# Shaping an antibody interface on a DUF6894 protein

The target is a small DUF6894 family protein from Phyllobacteriaceae. Its site spans an acidic helix, neighboring strands and adjoining loops, and the binder is an antibody Fv. All structures and outcomes here come from computational prediction, with no experiment to confirm them.

Target: MPRYFFHVAGECARTAANSDIELPDPNAAWSEAITTCGEMIKDLDGTLPIGTDWKMEVADDDGPIFVISVRSARLR

Starting binder: VH: DVKLVESGGGLVKLGGSLKLSCAASGFTDDSPKMSWVRQTPEKRLELVAVIYRSGAITYYPDTVKGRFTISRDNAQNTLYLQMSSLKSEDTALYYCARKYKVDGKIDIYWGQGTTLTVSS VL: DVVMTQTPLSLPVSLGDQASISCRSSQSLLLNNGINLLHWYLQKPGQSPKLLIYKASIRASGVPDRFSGSGSGTDFTLKISRVEAEDLGVYFCSQDFTMLVTFGGGTKLEIK

Structure prediction before any mutation:
Amino acid sequence: MPRYFFHVAGECARTAANSDIELPDPNAAWSEAITTCGEMIKDLDGTLPIGTDWKMEVADDDGPIFVISVRSARLR
Amino acid sequence: DVKLVESGGGLVKLGGSLKLSCAASGFTDDSPKMSWVRQTPEKRLELVAVIYRSGAITYYPDTVKGRFTISRDNAQNTLYLQMSSLKSEDTALYYCARKYKVDGKIDIYWGQGTTLTVSS
Amino acid sequence: DVVMTQTPLSLPVSLGDQASISCRSSQSLLLNNGINLLHWYLQKPGQSPKLLIYKASIRASGVPDRFSGSGSGTDFTLKISRVEAEDLGVYFCSQDFTMLVTFGGGTKLEIK
Repeated sequence: MPRYFFHVAGECARTAANSDIELPDPNAAWSEAITTCGEMIKDLDGTLPIGTDWKMEVADDDGPIFVISVRSARLR
Repeated sequence: DVKLVESGGGLVKLGGSLKLSCAASGFTDDSPKMSWVRQTPEKRLELVAVIYRSGAITYYPDTVKGRFTISRDNAQNTLYLQMSSLKSEDTALYYCARKYKVDGKIDIYWGQGTTLTVSS
Repeated sequence: DVVMTQTPLSLPVSLGDQASISCRSSQSLLLNNGINLLHWYLQKPGQSPKLLIYKASIRASGVPDRFSGSGSGTDFTLKISRVEAEDLGVYFCSQDFTMLVTFGGGTKLEIK
């Protein structure tokens, strides 16, 4: 199975250690990115800082494929 | 009732390898994160590794990065820690830990631990 | 890394006394929404750590109200209003403001 690489970086997130996982195809990698991103936000138990700006990048051996950006801002 | 049971500890020579396991049972929530935390002979607590449910995101402090690999098998509710290039500083009691959230209350469960001793 | 400093390292008490344990972090643990990501654990002799207080001031399930946490930013305090024998052990503060969770060095609560 193809290998995919997940990397998290940004102002309110520490760099996650590189994690690689074998998944059947890019659609599975995208589904995994969505799920993992949601789990990281959920793990904060409602304490996501205002002004958050981090992202999850997914790559294969050919380079980056997807990105999910998480941003929050106070508007009032 | 919730339970975490670590196993696989033992005596290993410098530079050796060992794999720890943690069996989880009774958790009814969907908390995604599990961790390995160690307690040194001096009783200091140190994070060793973190993994989210899928294994797509892991985290290691610099002291173990490149030498330790955390993994999990969600079908078996088991967490693993593969350790290699072991140093005397790795001698510790190794716990697995997991959040449990029920009725809006948070708790952190730790197993009993499994001991790694690294000898020269 | 966020360094967590606890004082005192040892706290001898008589049963029924008040006890106070201090934890200081090398950086602020206060989120811009007012929450402090500072937690307290108790490790009784021969046991694994158990969560006592999370987010600086919220008691975990089953924790008696004689335990209270206070403080904000870099300075935090755990108080026990009336120490009981079951409260003896080592208390640790911890932060998860960063992914690298770090712990204080511990405070041993023991009988005089």

Numbering runs sequentially along each chain. Binder residues are marked heavy or light, and unmarked residues are the target's. Each step alters the current lead, initially the starting binder.

## The light-chain loops and the target helix

Step 1 makes light N32M + T98Y + M99E. Light N32 packs on P49 and I50 and hydrogen-bonds to the I50 backbone, while light T98 and M99 graze R14. The swaps are predicted to be neutral for binding, so the lead stays. Light M32 only brushes I50, light Y98 stays marginal, and light E99 rests on R14, perhaps offsetting the loss.

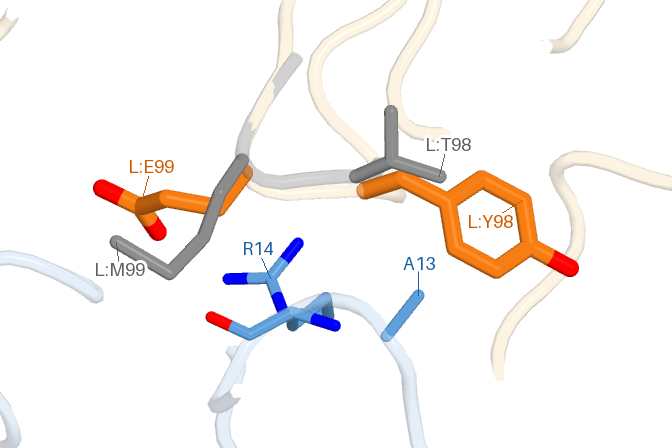
Light M99E and T98Y near A13 and R14, with old side chains gray, new ones orange and target residues blue. Only one of the repeated predictions is pictured each time, with dashes for its possible hydrogen bonds; only those that persist from model to model count as bonds in the text.

Step 2 makes heavy Y52N + Y59R and light N32Y. Heavy Y52 lies against E39, M40 and D43, hydrogen-bonding to D43; heavy Y59 touches A16, and light N32 holds P49 and I50. Introducing these swaps lowers predicted affinity. No reliable pose emerges, so the cause is unclear.

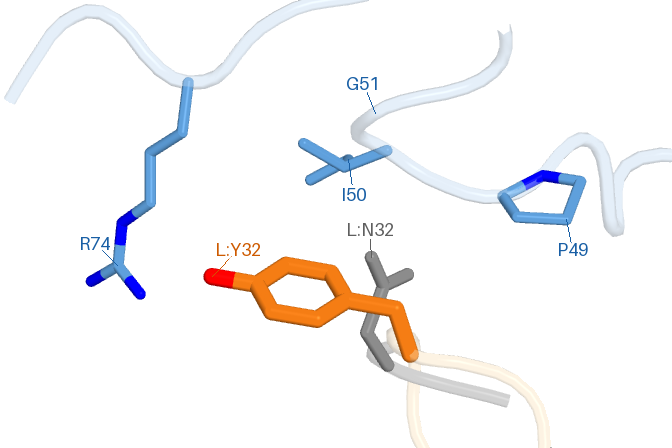
Light N32Y with P49, I50, G51 and R74.

Step 3 pairs heavy Y52V + A56R, replacing the ring on the helix and an alanine that touches F6, E32 and, through its backbone, S19. Following this, the binder is expected to bind more weakly. The pose is again uncertain, but both setbacks remove the ring at heavy 52.

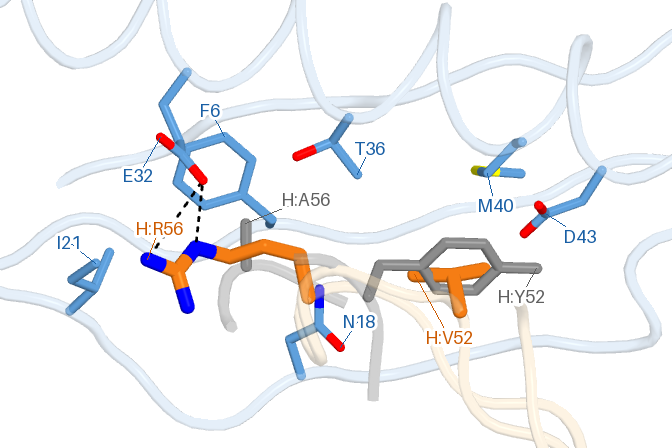
Heavy A56R and Y52V with F6, E32, M40 and D43.

Step 4 combines heavy Y52F, removing the hydroxyl beside D43, with light N33K, whose asparagine skims G46 to L48. This yields a modelled grip about as firm as the lead's, and the lead stays. The pose shifts, heavy F52 keeps only E39, and light K33 finds no stable partner. The ring may matter more than its hydroxyl.

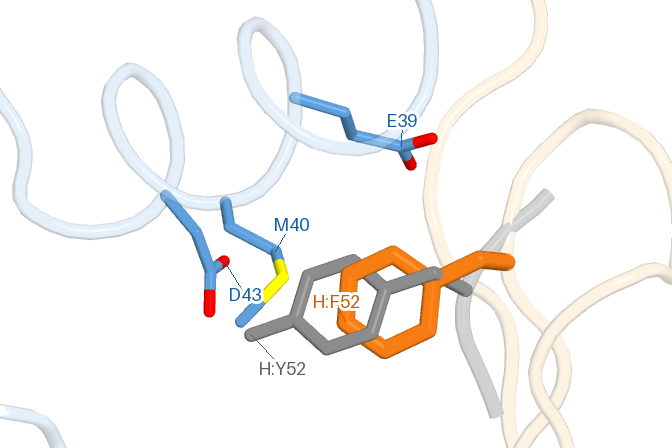
Heavy Y52F with E39, M40 and D43.

## CDR-H2 between helix and strands

Step 5 makes heavy R53N + G55H and light N32G. Heavy R53 salt-bridges E39, the heavy G55 backbone bonds to S19, and light N32 holds P49 and I50. The predicted result is a wash, and nothing is kept. Heavy N53 and H55 form backbone-mediated hydrogen bonds with E39 and E32, which may compensate for the lost contacts.

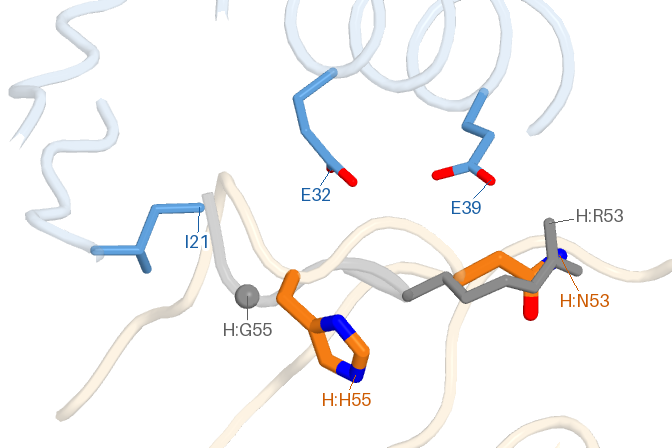
Heavy G55H and R53N with I21, E32 and E39.

Step 6 makes heavy R53Y + T58N and light N32S, changing the same E39 salt bridge, a threonine grazing A17 to S19, and the asparagine on P49 and I50. With these in place, the binder is predicted to bind better and becomes the lead. Heavy Y53 makes a backbone-mediated bond with E39, while heavy N58 and light S32 touch little. Light M99 now reaches A17 and M40, so the gain may come from reseating the binder.

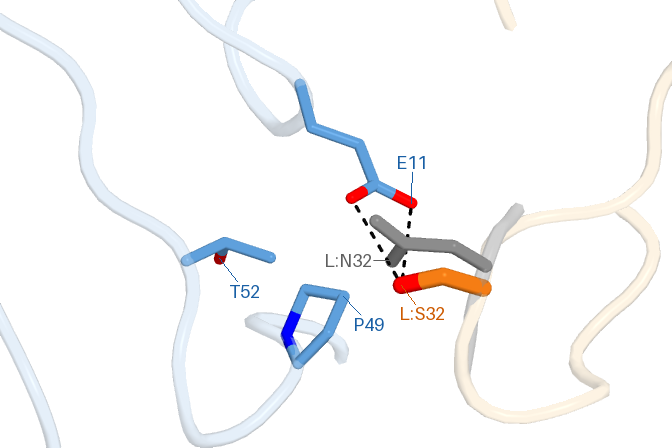
Light N32S near E11, P49 and T52, with the old binder overlaid on the new pose.

Step 7 pairs heavy A56K with light T98Q. The alanine contacts E32 and S19, and the threonine skims R14 and T15. The pair is predicted to be highly beneficial and is carried forward. Heavy K56 lies along I21 and E32, heavy D30 regains a salt bridge to K42, and light Q98 remains peripheral. Lysine's long stem and positive tip plausibly suit a hydrophobic residue beside an acid, though its effect is not isolated.

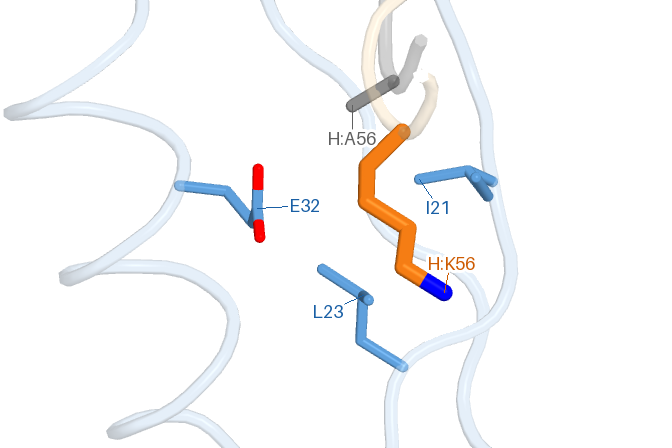
Heavy A56K with I21, L23 and E32.

Step 8 makes heavy Y59F + I108T and light M99L. Heavy Y59 now packs on A17 to S19 and M40 and bonds to the F6 backbone; light M99 contacts V8, M40 and the R14 backbone. Heavy I108 has no lasting contact. Introducing the swaps raises predicted affinity, giving a new lead. Heavy F59 keeps that packing and adds V8, light L99 settles on A17, and heavy T108 stays clear. A ring without a hydroxyl may fit this greasy patch more comfortably.

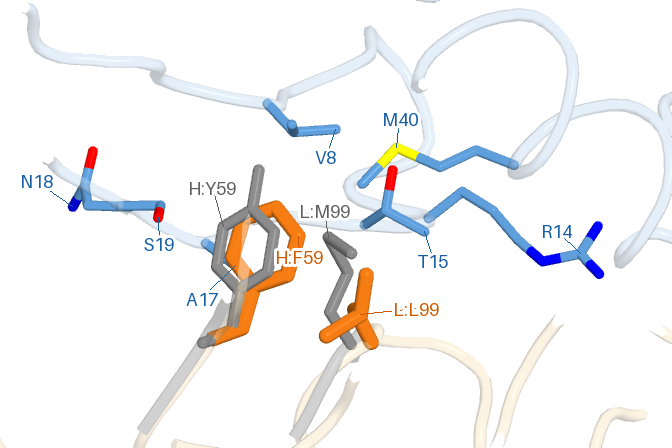
Heavy Y59F and light M99L with V8, A17, S19 and M40.

## The target's loops and the central packing

Step 9 shortens two side chains with heavy I106V, which starts against D45, and light L31A, which starts against P49. Afterward, the binder is expected to bind more weakly. Heavy V106 loses its contact and light A31 hardly reaches P49, suggesting that at least one needs its length.

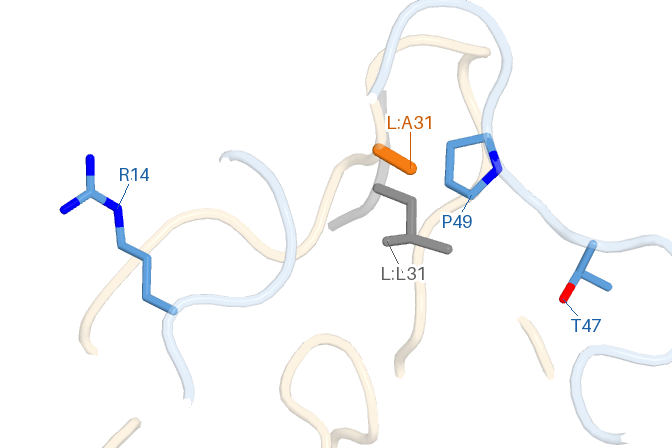
Light L31A with R14, T47 and P49.

Step 10 makes heavy I57V and light L31R + N33T. Heavy I57 sits on F6, E32 and T36. Both light residues touch P49, and light N33 now bonds to the T47 backbone. The resulting binder has a far looser modelled grip. Heavy V57 keeps its partners, but light R31 moves to C12, light T33 loses the hydrogen bond, and heavy K99 loses its D45 salt bridge. A weakened hold on this loop may be responsible.

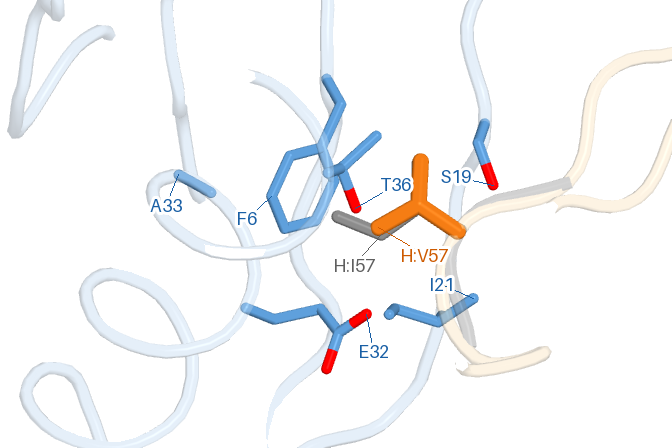
Heavy I57V with F6, E32 and T36.

Step 11 makes heavy V102E and light D96S + Q98T. Heavy V102 has no regular partner, light D96 grazes R14, and light Q98 skims A13 to A16. This is predicted to be a wash, and the lead stays. The replacements also touch little or nothing, which probably explains the indifference.

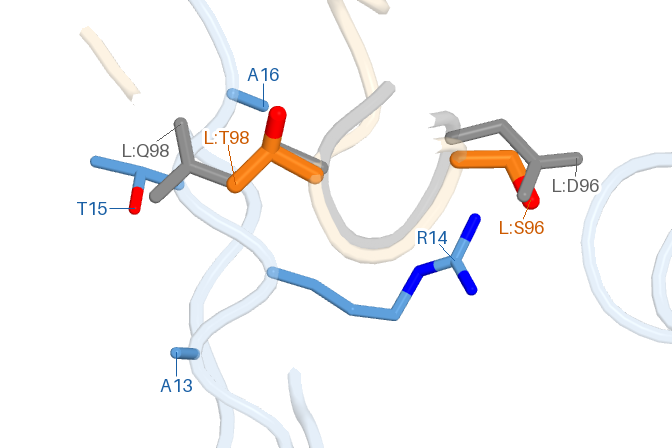
Light Q98T and D96S beside A13 to A16.

Step 12 makes heavy Y52L and light S32Y + N33W. Heavy Y52 covers E39, M40 and D43, light S32 brushes P49 and T52, and light N33 holds T47 and P49. With these in place, predicted binding is much worse. Heavy L52 retains only E39, both new rings land on I50, and heavy P32 leaves the helix. Lost ring packing and added bulk could both contribute.

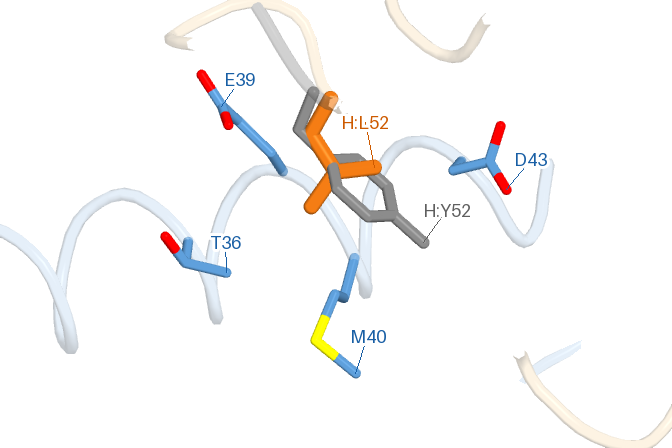
Heavy Y52L with T36, E39, M40 and D43.

## CDR-H2 and the third loops

Step 13 pairs heavy I57F, at the F6, E32 and T36 patch, with light I35K, which starts on T47. The pair is predicted to be strongly detrimental. Light K35 still touches T47 and heavy F57 adds S19 and I21, but heavy D30 and P32 lose K42. The larger ring may push the binder out of place.

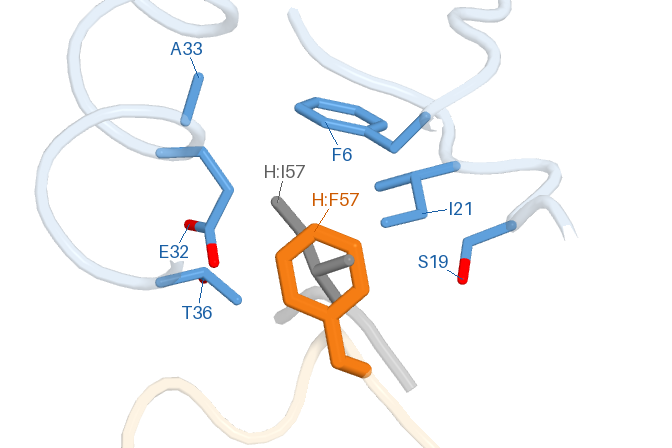
Heavy I57F with F6, S19, I21, E32 and T36.

Step 14 makes heavy F59L + K99R and light L99D. Heavy F59 spans V8, A17 to S19 and M40, heavy K99 salt-bridges D43 and D45, and light L99 touches A17. Introducing these swaps sharply lowers predicted affinity. Heavy R99 preserves both bridges, but heavy L59 moves to T15 and light D99 to R14. Vacating the hydrophobic patch is the likely cost.

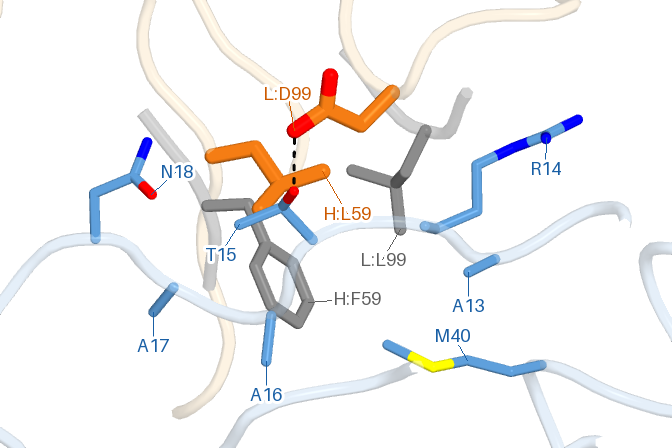
Heavy F59L and light L99D with R14, T15, A17 and M40.

Step 15 makes heavy I57F + F59Y, changing the neighbors that cover F6 and T36, and V8 and M40. Following this, the binder is expected to bind more weakly. Heavy F57 spreads onto M40, while heavy Y59 merely skims A16, N18 and S19. The two rings may compete for space.

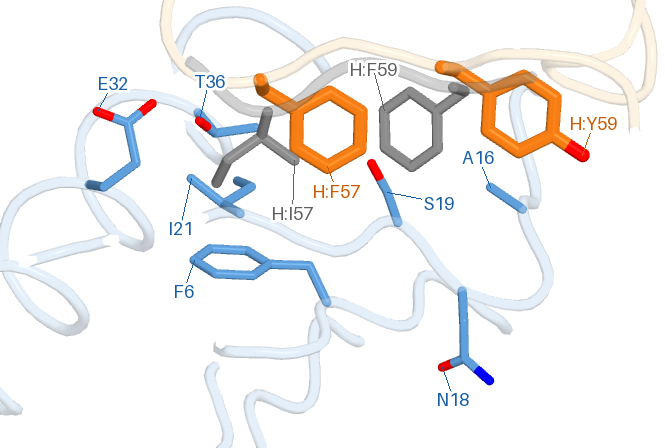
Heavy I57F and F59Y with F6, A16, S19 and T36.

Step 16 makes heavy I57M and light Q98W + L100F. Heavy I57 rests on F6, E32 and T36, light Q98 skims A13 to A16, and light L100 has no stable contact. These yield a much weaker modelled grip. Heavy M57 trades E32 for I21, light F100 stays clear, and light W98 reaches V8, M40, L44 and W54, among others. Heavy P32 and Y52 lose D43, so the new packing may come at the expense of the helix.

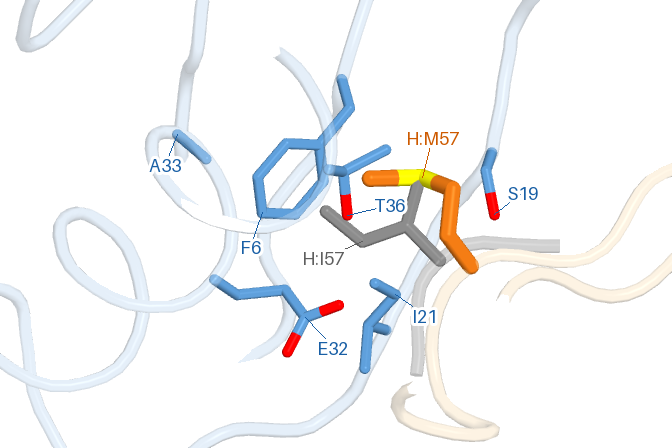
Heavy I57M with F6, I21, E32 and T36.

Step 17 makes heavy K56N + K101Y and light F97M. Heavy K56 lies on E32, heavy K101 salt-bridges D45, and light F97 covers C12 to R14. This is a predicted setback. Heavy N56 and Y101 hydrogen-bond to the same acids, and light M97 only grazes E11 and R14. Losing positive charges, ring packing or both may explain it.

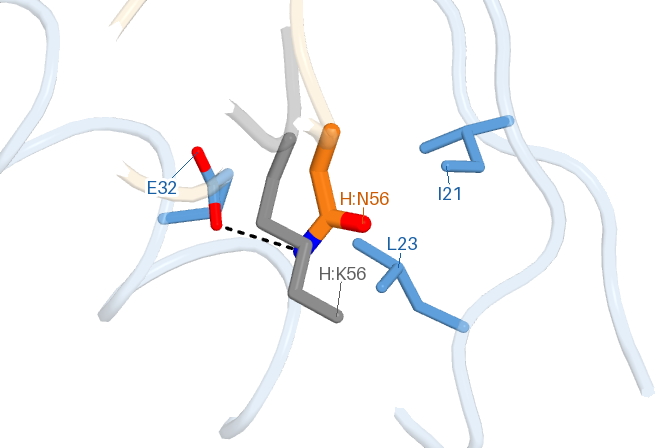
Heavy K56N with I21, L23 and E32.

## The interface as a whole

The best design is the lead from step 8, carrying heavy R53Y + A56K + T58N + Y59F + I108T and light N32S + T98Q + M99L. It is predicted to bind far better than the start, in a confidently modelled pose.

Final binder: VH: DVKLVESGGGLVKLGGSLKLSCAASGFTDDSPKMSWVRQTPEKRLELVAVIYYSGKINFYPDTVKGRFTISRDNAQNTLYLQMSSLKSEDTALYYCARKYKVDGKIDTYWGQGTTLTVSS VL: DVVMTQTPLSLPVSLGDQASISCRSSQSLLLSNGINLLHWYLQKPGQSPKLLIYKASIRASGVPDRFSGSGSGTDFTLKISRVEAEDLGVYFCSQDFQLLVTFGGGTKLEIK

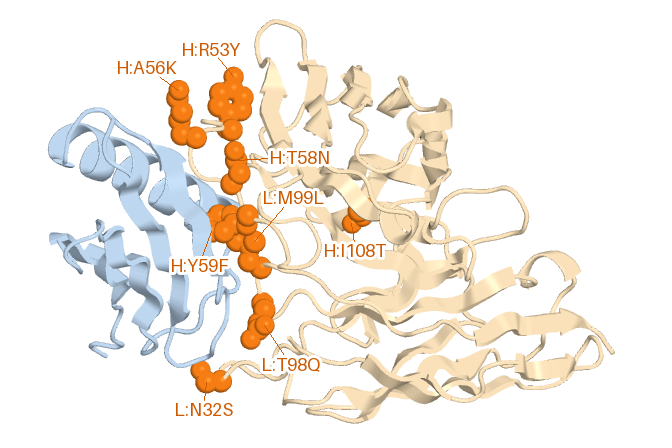
The final complex, with the target pale blue, the binder pale orange and changed side chains as orange spheres.

Because the swaps come in groups, preferences at single positions are inferences. The predictions favor a hydrophobic center: an aromatic ring at heavy 52 on the helix, isoleucine at heavy 57 on F6 and T36, phenylalanine at heavy 59 on V8 and M40, and leucine at light 99 on A17.

Around it, they favor complementary charges, with lysines at heavy 33, 56, 99 and 101 facing E32, D43 and D45, and heavy D30 facing K42. Light L31, N33 and I35 hold the T47 to P49 loop, and light F97 covers C12 to R14.

They disfavor removing the ring at heavy 52 or 59, replacing heavy I57, trimming loop contacts, and placing large aromatics at light 32 or 33. Added contacts appear to help little when they loosen the hold on K42 and D43.